Binder design review for a YybH family protein

The target is a YybH family protein from Bacillota.

Target sequence: MSNKQAIIDKILKNEKAINERWNAGDYFGFLDCYIDDVTFVDPGIPSMFQSREEVRKKMELKFPYKEFPIVKSEYSNEKVVVSDGEDMAVLTYNLHNYIQGKNGKVLPLPLWHTTEVYQLIQGEWRIIHNHWSFAQVPELMESVQAIFTELAKED

Starting minibinder sequence: DDDDDLDDIEVLQLYVRMILGKWFTVELIKYKNDDGKIVTGYLFRAVDDPDKVLLVVKDDNGKTIVKRLN

A model of the two together, with the target as the first chain:
């Protein structure tokens, strides 16, 4: 096994372990991998966060996953590119989460895209940048936009 | 069927939280539409601004329609 392959395997194993912690109700555990001045963006923020503290504060808003537990996660398109110096890496993958709805049905959520940039710091692989986005689901995005539009109307 | 509509509304509620950062409580209601038929709708009430209430319904084509209630 090459040194780069060992790094790839470790990054993938750690990422999947973080998602398992999330699925078990540890919604803050993913922050353990972030540096203090991580840059972060997902669809729910208007601009890129510049710190782990900003990400943590967003998570304190009692994310709705407690009401809709994730019961299954599927991974696809996993790729890790490791630098020649073996001190930086980029993980990209797709995440397909499934929730249990209130009627007991298992419901698929739209597919995530993510890019995670890692740096080796004091013997540990830390995330210095993370970008999450959704694959487009036109009807769902139309509904979200309609809600936003109706909220923005003047009284 | 009504169970499928509820599933769609649950997914939408989650996505509104994730994308807009907005929490709503959701209440299922029955109301009489313009044709006089009793239909199901969903009241989305904003947690941080309870005066903002949205009626969310599916039209005959399954498209989600959102209307601000005052």
């Amino acid at each position: 096994m090459s040194n780069k392959q060992a790094i790839i395997d470790k990054i993938l194993k750690n990422e999947k372990a973080i998602n398992e912690r999330w699925n078990a109700g540890d919604y803050f555990g993913f922050l353990d991998c972030y540096i203090d001045d991580v840059t972060f963006v997902d669809p729910g923020i208007p601009s890129m966060f510049q710190s782990r503290e900003e990400v943590r504060k967003k998570m304190e808003l009692k994310f709705p996953y407690k009401e809709f537990p994730i019961v299954k996660s599927e991974y696809s398109n996993e790729k890790v590119v490791v630098s020649d110096g073996e001190d930086m890496a980029v993980l990209t993958y797709n995440l397909h989460n499934y929730i249990q709805g209130k009627n007991g049905k298992v419901l698929p959520l739209p597919l995530w895209h993510t890019t995670e940039v890692y740096q080796l710091i004091q013997g540990e692989w830390r995330i210095i940048h993370n970008h999450w986005s959704f694959a487009q689901v036109p009807e769902l995005m139309e509904s979200v936009q309609a809600i936003f539009t109706e909220l923005a109307k003047e009284d | 069927d009504d169970d499928d509509d509820l599933d769609d509304i649950e997914v939408l509620q989650l996505y509104v939280r994730m994308i807009l950062g907005k929490w709503f409580t959701v209440e299922l209601i029955k109301y009489k539409n313009d044709d006089g038929k009793i239909v199901t709708g969903y009241l989305f009430r904003a947690v941080d601004d309870p005066d903002k209430v949205l009626l969310v319904v599916k039209d005959d084509n399954g498209k989600t329609i959102v209307k601000r209630l005052n």

Every structure and outcome here is a computational prediction, with no lab measurement behind it.

1. D3Q/V11E/I19G/F44Y changes the starting binder, the first baseline. In its helix, D3 grazes target N103, V11 rests on target L109, and I19 meets target F134 and M141; in strand 2, F44 lies against target I147. My guess is that these swaps weaken binding. No reliable pose emerges, possibly because a charge at 11 and a missing side chain at 19 spoil hydrophobic contacts, though no swap is isolated.

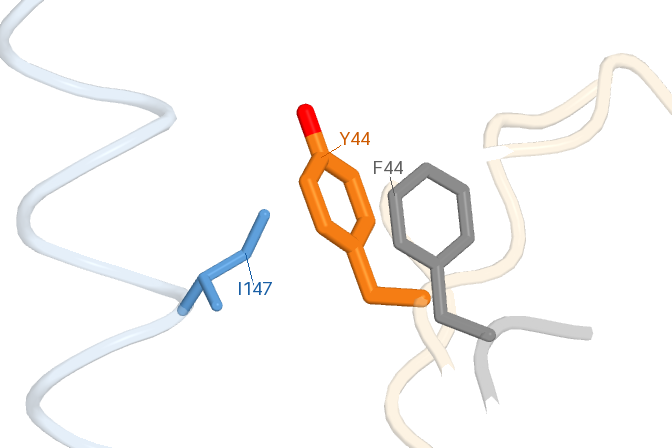
F44Y overlaid on the earlier pose beside target I147, with the old side chain gray, the new one orange and the target blue. Only one of the repeated predictions is pictured each time, with dashes for its possible hydrogen bonds; only those that persist from model to model count as bonds in the text.

2. M18Q/L28Y pairs a helix swap with one in strand 1. Binder M18 contacts target F63, Y65, W112 and F134, while L28 has no lasting contact. The pair is likely a setback. Q18 retains a backbone hydrogen bond to target G44 but, of those aromatics, touches only F134, and binder W23 loses target F63 and P64. With Y28 also off the interface, a polar amide among aromatic rings is the likelier cause.

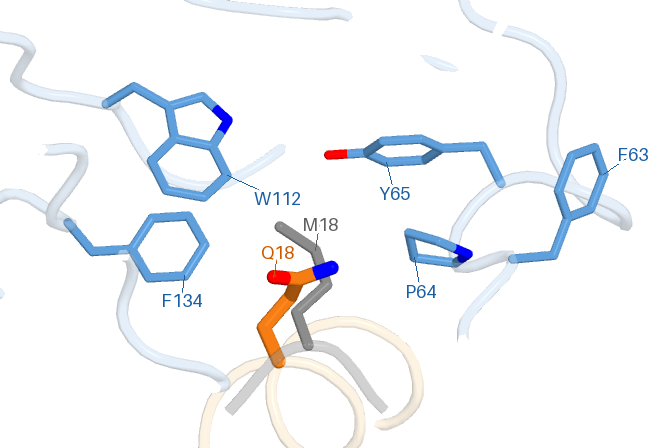
M18Q with target F63, P64, Y65, W112 and F134.

3. M18Q/F24K repeats the glutamine and replaces F24, a strand 1 residue lying on target I147 and L151. For binding, the pair is predicted to be very harmful. The binder cannot be placed with confidence, perhaps because two separate hydrophobic patches now face polar side chains.

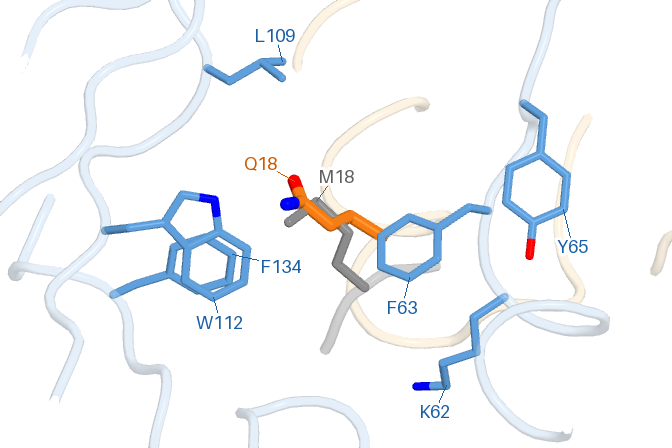
M18Q with target F63, Y65, L109, W112 and F134.

4. D3S removes a charge near the start of the binder helix, where D3 only brushes target N103. My guess is that it leaves binding unchanged. S3 hydrogen bonds to target K105, but such a peripheral bond may gain little over bonding to water. The starting binder remains the baseline.

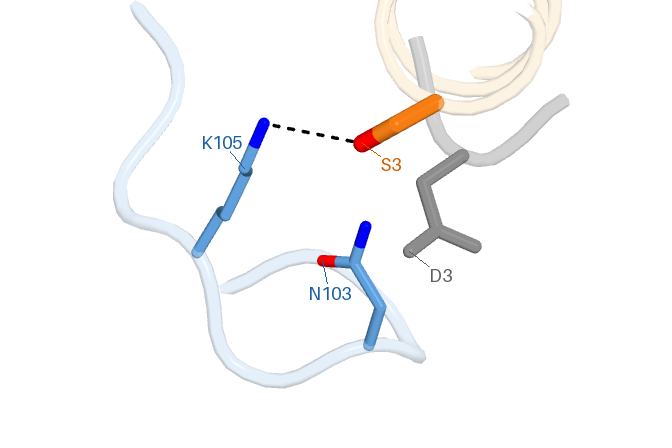
D3S with target N103 and K105.

5. V11M/L12Y/V16Y/I19Y enlarges four binder helix residues. V11 touches target L109; L12 touches target L140, S143 and I147; V16 shares I147; and I19 meets target F134 and M141. The set is likely a major setback. The model finds no convincing complex, which suggests that this closely fitted face cannot take so much added bulk at once.

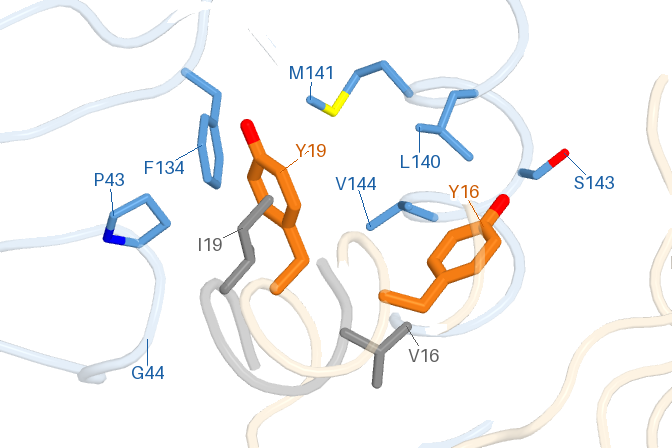
I19Y and V16Y with target F134, L140, M141, S143 and V144.

6. D7M/K63Y replaces two charged residues. Binder D7, in the helix, hydrogen bonds to target N103, forms a salt bridge with K105 and leans on L107; binder K63, in strand 4, has no stable contact. For binding, the pair is expected to be harmful. The pose is uncertain. Methionine's inability to replace aspartate's polar contacts is a plausible cause, though K63Y may contribute.

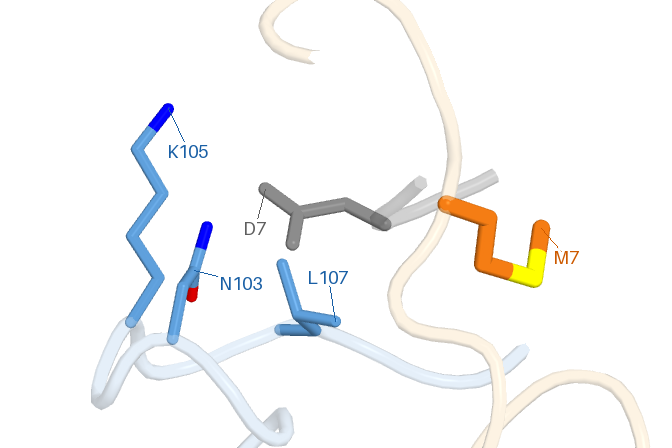
D7M overlaid on the earlier pose, with target N103, K105 and L107.

7. L20F puts a ring near the end of the binder helix, where leucine sits against target V144 and F148. My guess is that it greatly weakens binding. No dependable pose remains. Both side chains are hydrophobic, so shape is the probable issue: the larger, flat ring may not fit against the target helix.

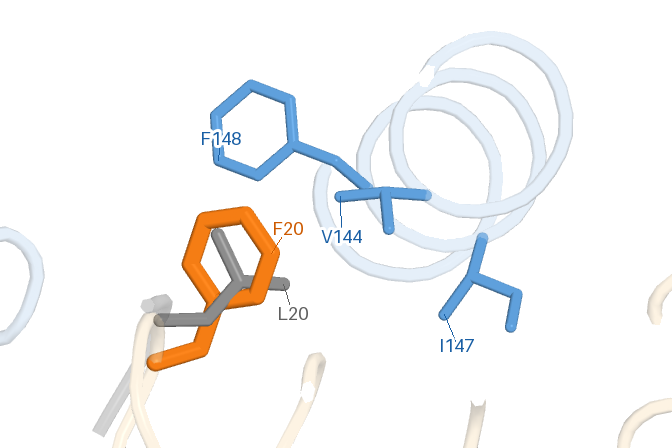
L20F with target V144, I147 and F148.

8. L54M alters binder strand 3, where leucine nestles against target I147, E150 and L151. It is likely a large setback. The model cannot settle on a pose, so contacts offer no explanation. The side chains are similar in volume, which hints that this site needs leucine's branched shape more than a flexible chain.

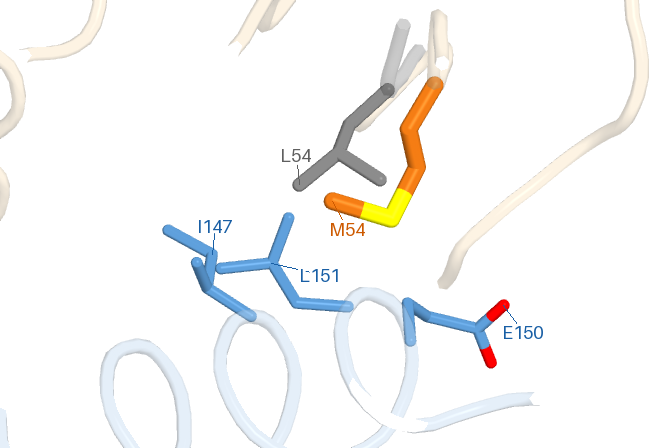
L54M overlaid on the earlier pose, with target I147, E150 and L151.

9. D7R/V16L/R17K/R68W spans the binder's helix and strand 4. D7, R17 and R68 form salt bridges with target K105, E67 and D155, respectively; R68 also hydrogen bonds to the target backbone at E150 and K153, and V16 touches target I147. For binding, the set is predicted to be very harmful. No trustworthy pose results. Charge reversal beside target K105 and loss of the binder's R68 network are both plausible causes.

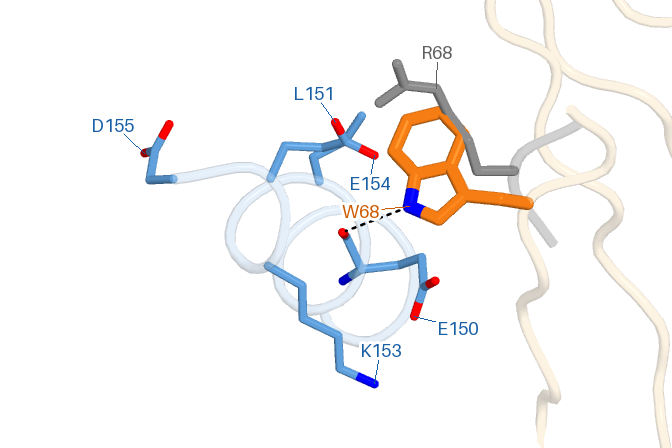
R68W with target E150, L151, K153, E154 and D155.

10. V16F/M18Q changes two binder helix residues, V16 against target I147 and M18 in the aromatic cluster around target W112. My guess is that the pair sharply weakens binding. The complex is left unresolved. M18Q kept a pose in design 2, so crowding by F16 may add to the damage.

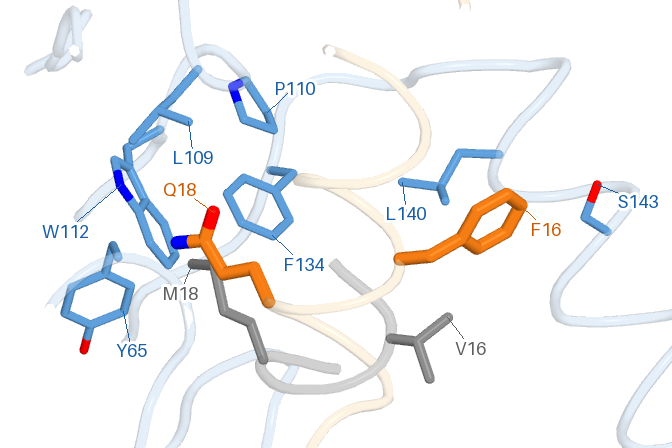
M18Q and V16F with target Y65, W112, F134, L140 and S143.

11. Q13R/W23N changes binder helix residue Q13, which skims target F68, and loop residue W23, which covers target K62, F63 and P64. The pair is likely an improvement, and becomes the baseline. R13 forms a salt bridge with target E67, despite the nearby positive charge of target K102, while N23 has no lasting contact. Binder D7 loses its bridge to target K105, and E10 loses contacts with target G101 and K102. The new charge pair may outweigh these losses, but removing the tryptophan could also help.

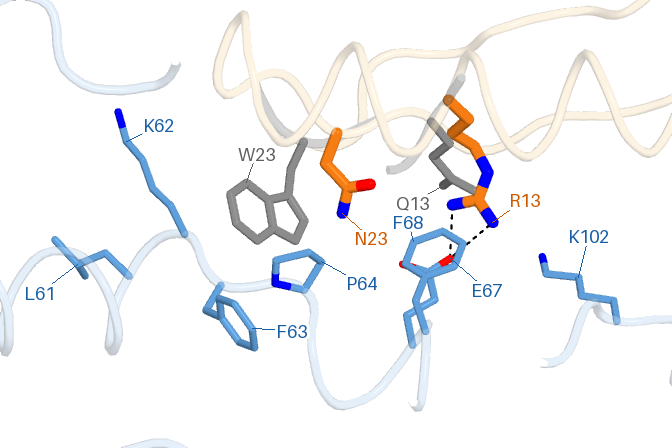
W23N and Q13R with target K62, F63, P64, E67, F68 and K102.

12. M18L changes the binder helix methionine, which in this baseline rests on target W112 and F134. For binding, the swap is predicted to be highly beneficial, and it is carried forward. L18 itself only grazes target G44 and W112, but binder Y15 now packs against and hydrogen bonds to W112, and binder I19 reaches target V144. The shorter, still hydrophobic leucine probably lets its neighbors seat better.

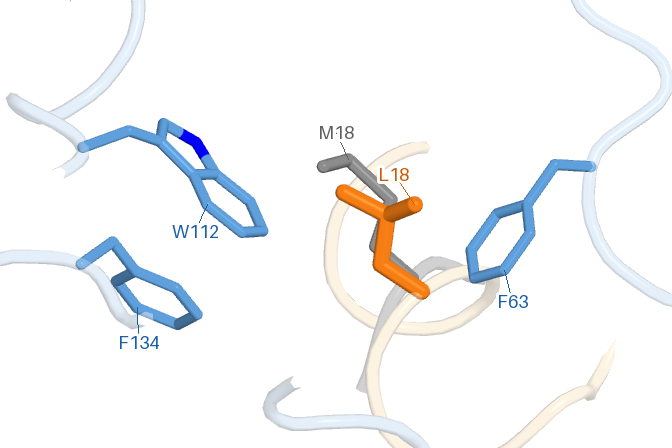
M18L with target F63, W112 and F134.

13. V11I/T25I/V56A/K67Y combines one helix swap with three in the strands. Binder V11 contacts target L109 and L140, K67 brushes target E150, and T25 and V56 have no consistent contact. My guess is that the set greatly weakens binding. Without a credible pose the cause is unclear; I11 might crowd the interface, or the strand swaps might disturb the binder's own fold.

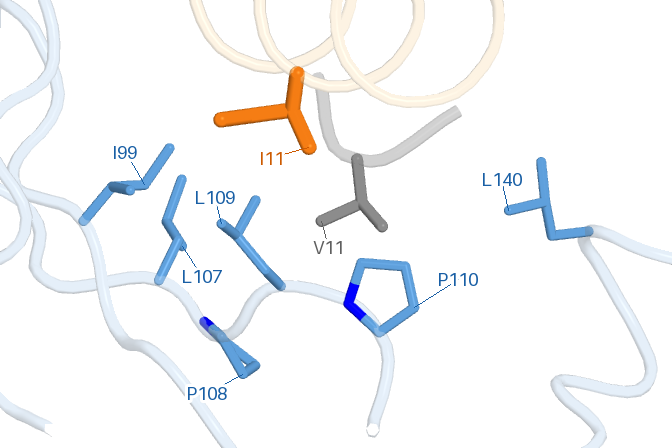
V11I with target I99, L107, L109, P110 and L140.

14. D1S/R17F/I19V/F44M alters the binder's free N-terminus, helix and strand 2. R17 touches target P64 and pairs with E67, I19 contacts target F134, M141 and V144, and F44 meets target I147. The set is likely an improvement, and all four swaps join the baseline. F17 lies against target F63 and Y65, V19 and M44 keep their predecessors' partners, and S1 stays free. Binder L14 gains target F63, and L18 gains a backbone hydrogen bond with target G44, although E10 nears the like charge of target E67. Aromatic packing at 17, with binder R13 still serving E67, is an attractive explanation that this design does not isolate.

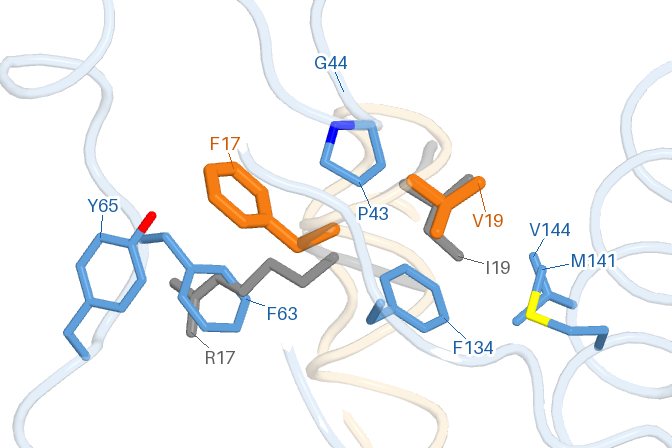
I19V and R17F with target G44, F63, Y65, F134, M141 and V144.

15. F17R/N23W/M44Y/V56A restores two starting residues and changes two strand positions. Binder F17 contacts target F63 and Y65; N23 now touches F63 and hydrogen bonds to the target K62 backbone; M44 and, faintly, V56 meet target I147. For binding, the set is expected to be very harmful. No pose is well defined. Lost aromatic packing may matter, but M44Y and V56A also install residues seen in earlier unfavorable combinations.

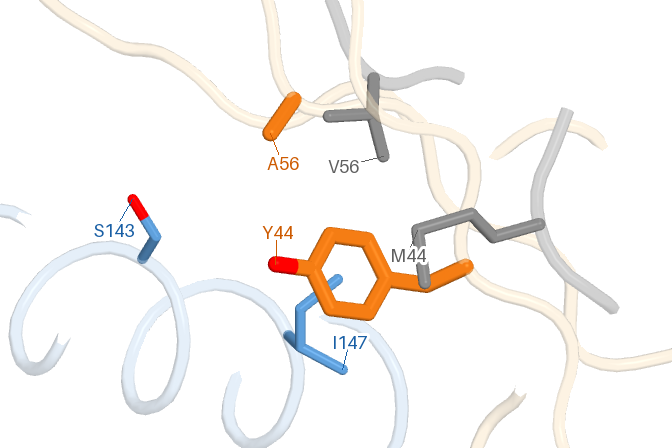
M44Y and V56A overlaid on the earlier pose, with target S143 and I147.

16. T64N changes a binder strand 4 residue that rests on target S143. My guess is that it leaves binding about the same, and the baseline stands. N64 hydrogen bonds to S143 and binder D7 gains target G101, while binder V16 and L54 lose target V144 and E150, respectively. These small changes may cancel.

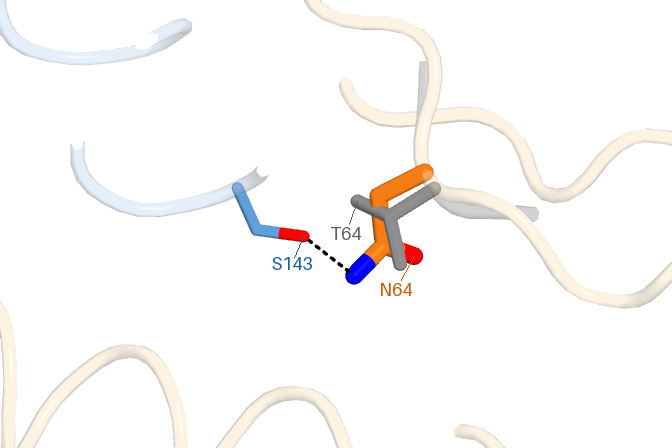
T64N with target S143.

17. L18M returns methionine to the binder helix, where L18 touches target W112 and shares a backbone hydrogen bond with target G44. It is likely a severe setback. The pose shifts: M18 makes a backbone hydrogen bond to target Q136, binder F17 moves onto target L140 and M141, and the helix's start loses contacts with target K102, N103 and K105. Together with design 12, this suggests that leucine's shape helps hold the helix in place.

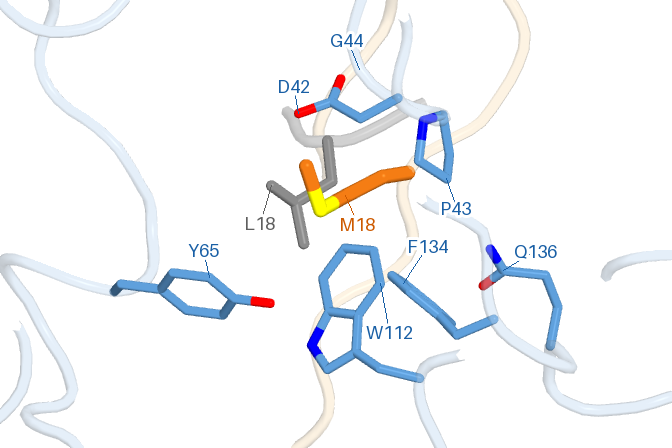
L18M with target G44, Y65, W112, F134 and Q136.

18. Y15F/L20W/K52F/V66W changes four binder contacts. In the helix, Y15 hydrogen bonds to target W112 and L20 meets target V144 and F148; loop residue K52 bonds to the target L151 backbone; and strand residue V66 touches target A146, I147 and E150. For binding, the set is predicted to be very harmful. No reliable complex forms. Lost hydrogen bonds and added bulk could both contribute, with L20W echoing design 7.

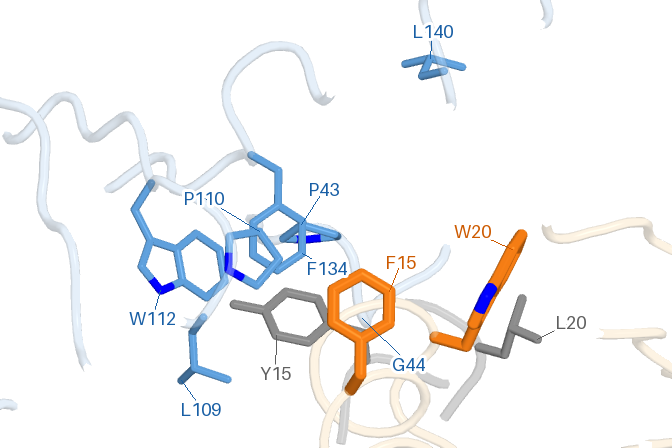
Y15F and L20W with target L109, P110, W112, F134 and L140.

19. K67R/N70E changes the binder's C-terminal end, where K67 and N70 only skim target E150 and D155, respectively. My guess is that the pair leaves binding unchanged, and it is not kept. R67 still just grazes E150, and E70 makes no lasting contact. Binder T64 gains a hydrogen bond to target S143, while V16 and L54 lose target V144 and E150. Both swapped positions seem too peripheral to matter much.

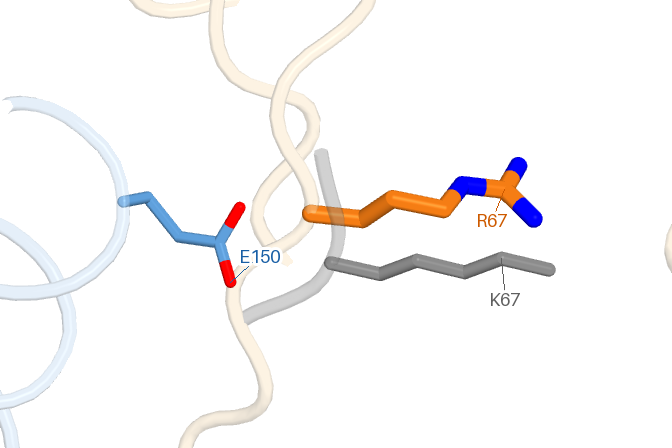
K67R with target E150.

The best design is number 14, which carries D1S/Q13R/R17F/M18L/I19V/W23N/F44M. It is predicted to bind far better than the start, with a confidently modelled interface.

Final sequence: SDDDDLDDIEVLRLYVFLVLGKNFTVELIKYKNDDGKIVTGYLMRAVDDPDKVLLVVKDDNGKTIVKRLN

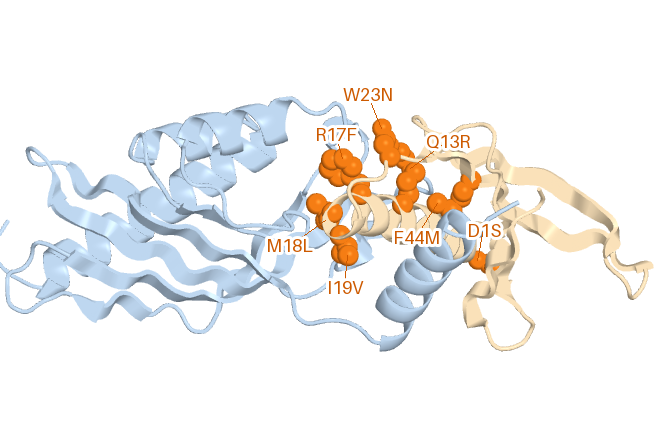
The whole final complex, with the target pale blue, the binder pale orange and side chains that differ from the start as orange spheres.

The predictions favor a binder helix with a closely fitted hydrophobic face. The clearest preference is leucine at 18, beside target G44 and W112: it beats methionine in both directions, and every design with glutamine there fares worse. Around it, the favored arrangement has Y15 hydrogen bonding to target W112, F17 against target F63 and Y65, and compact aliphatic residues at 11, 12, 16 and 19, though these positions were only changed in combination.

Along the target helix from V144 to L151, the predictions favor leucine at binder positions 20 and 54, supported by hydrophobic F24, M44 and V66. Polar contacts border this core: binder D4 and D7 at target K105 and K102, binder R13 at target E67, and binder R68 at target E150, K153 and D155.

The swaps most clearly predicted to hurt are L20F, L54M and L18M, each conservative on paper. Combinations that put charges on the hydrophobic face, crowd it with large rings or replace binder D7 or R68 are also disfavored. Modest polar swaps at binder positions 3, 64, 67 and 70 are expected to change little, even when they add a hydrogen bond.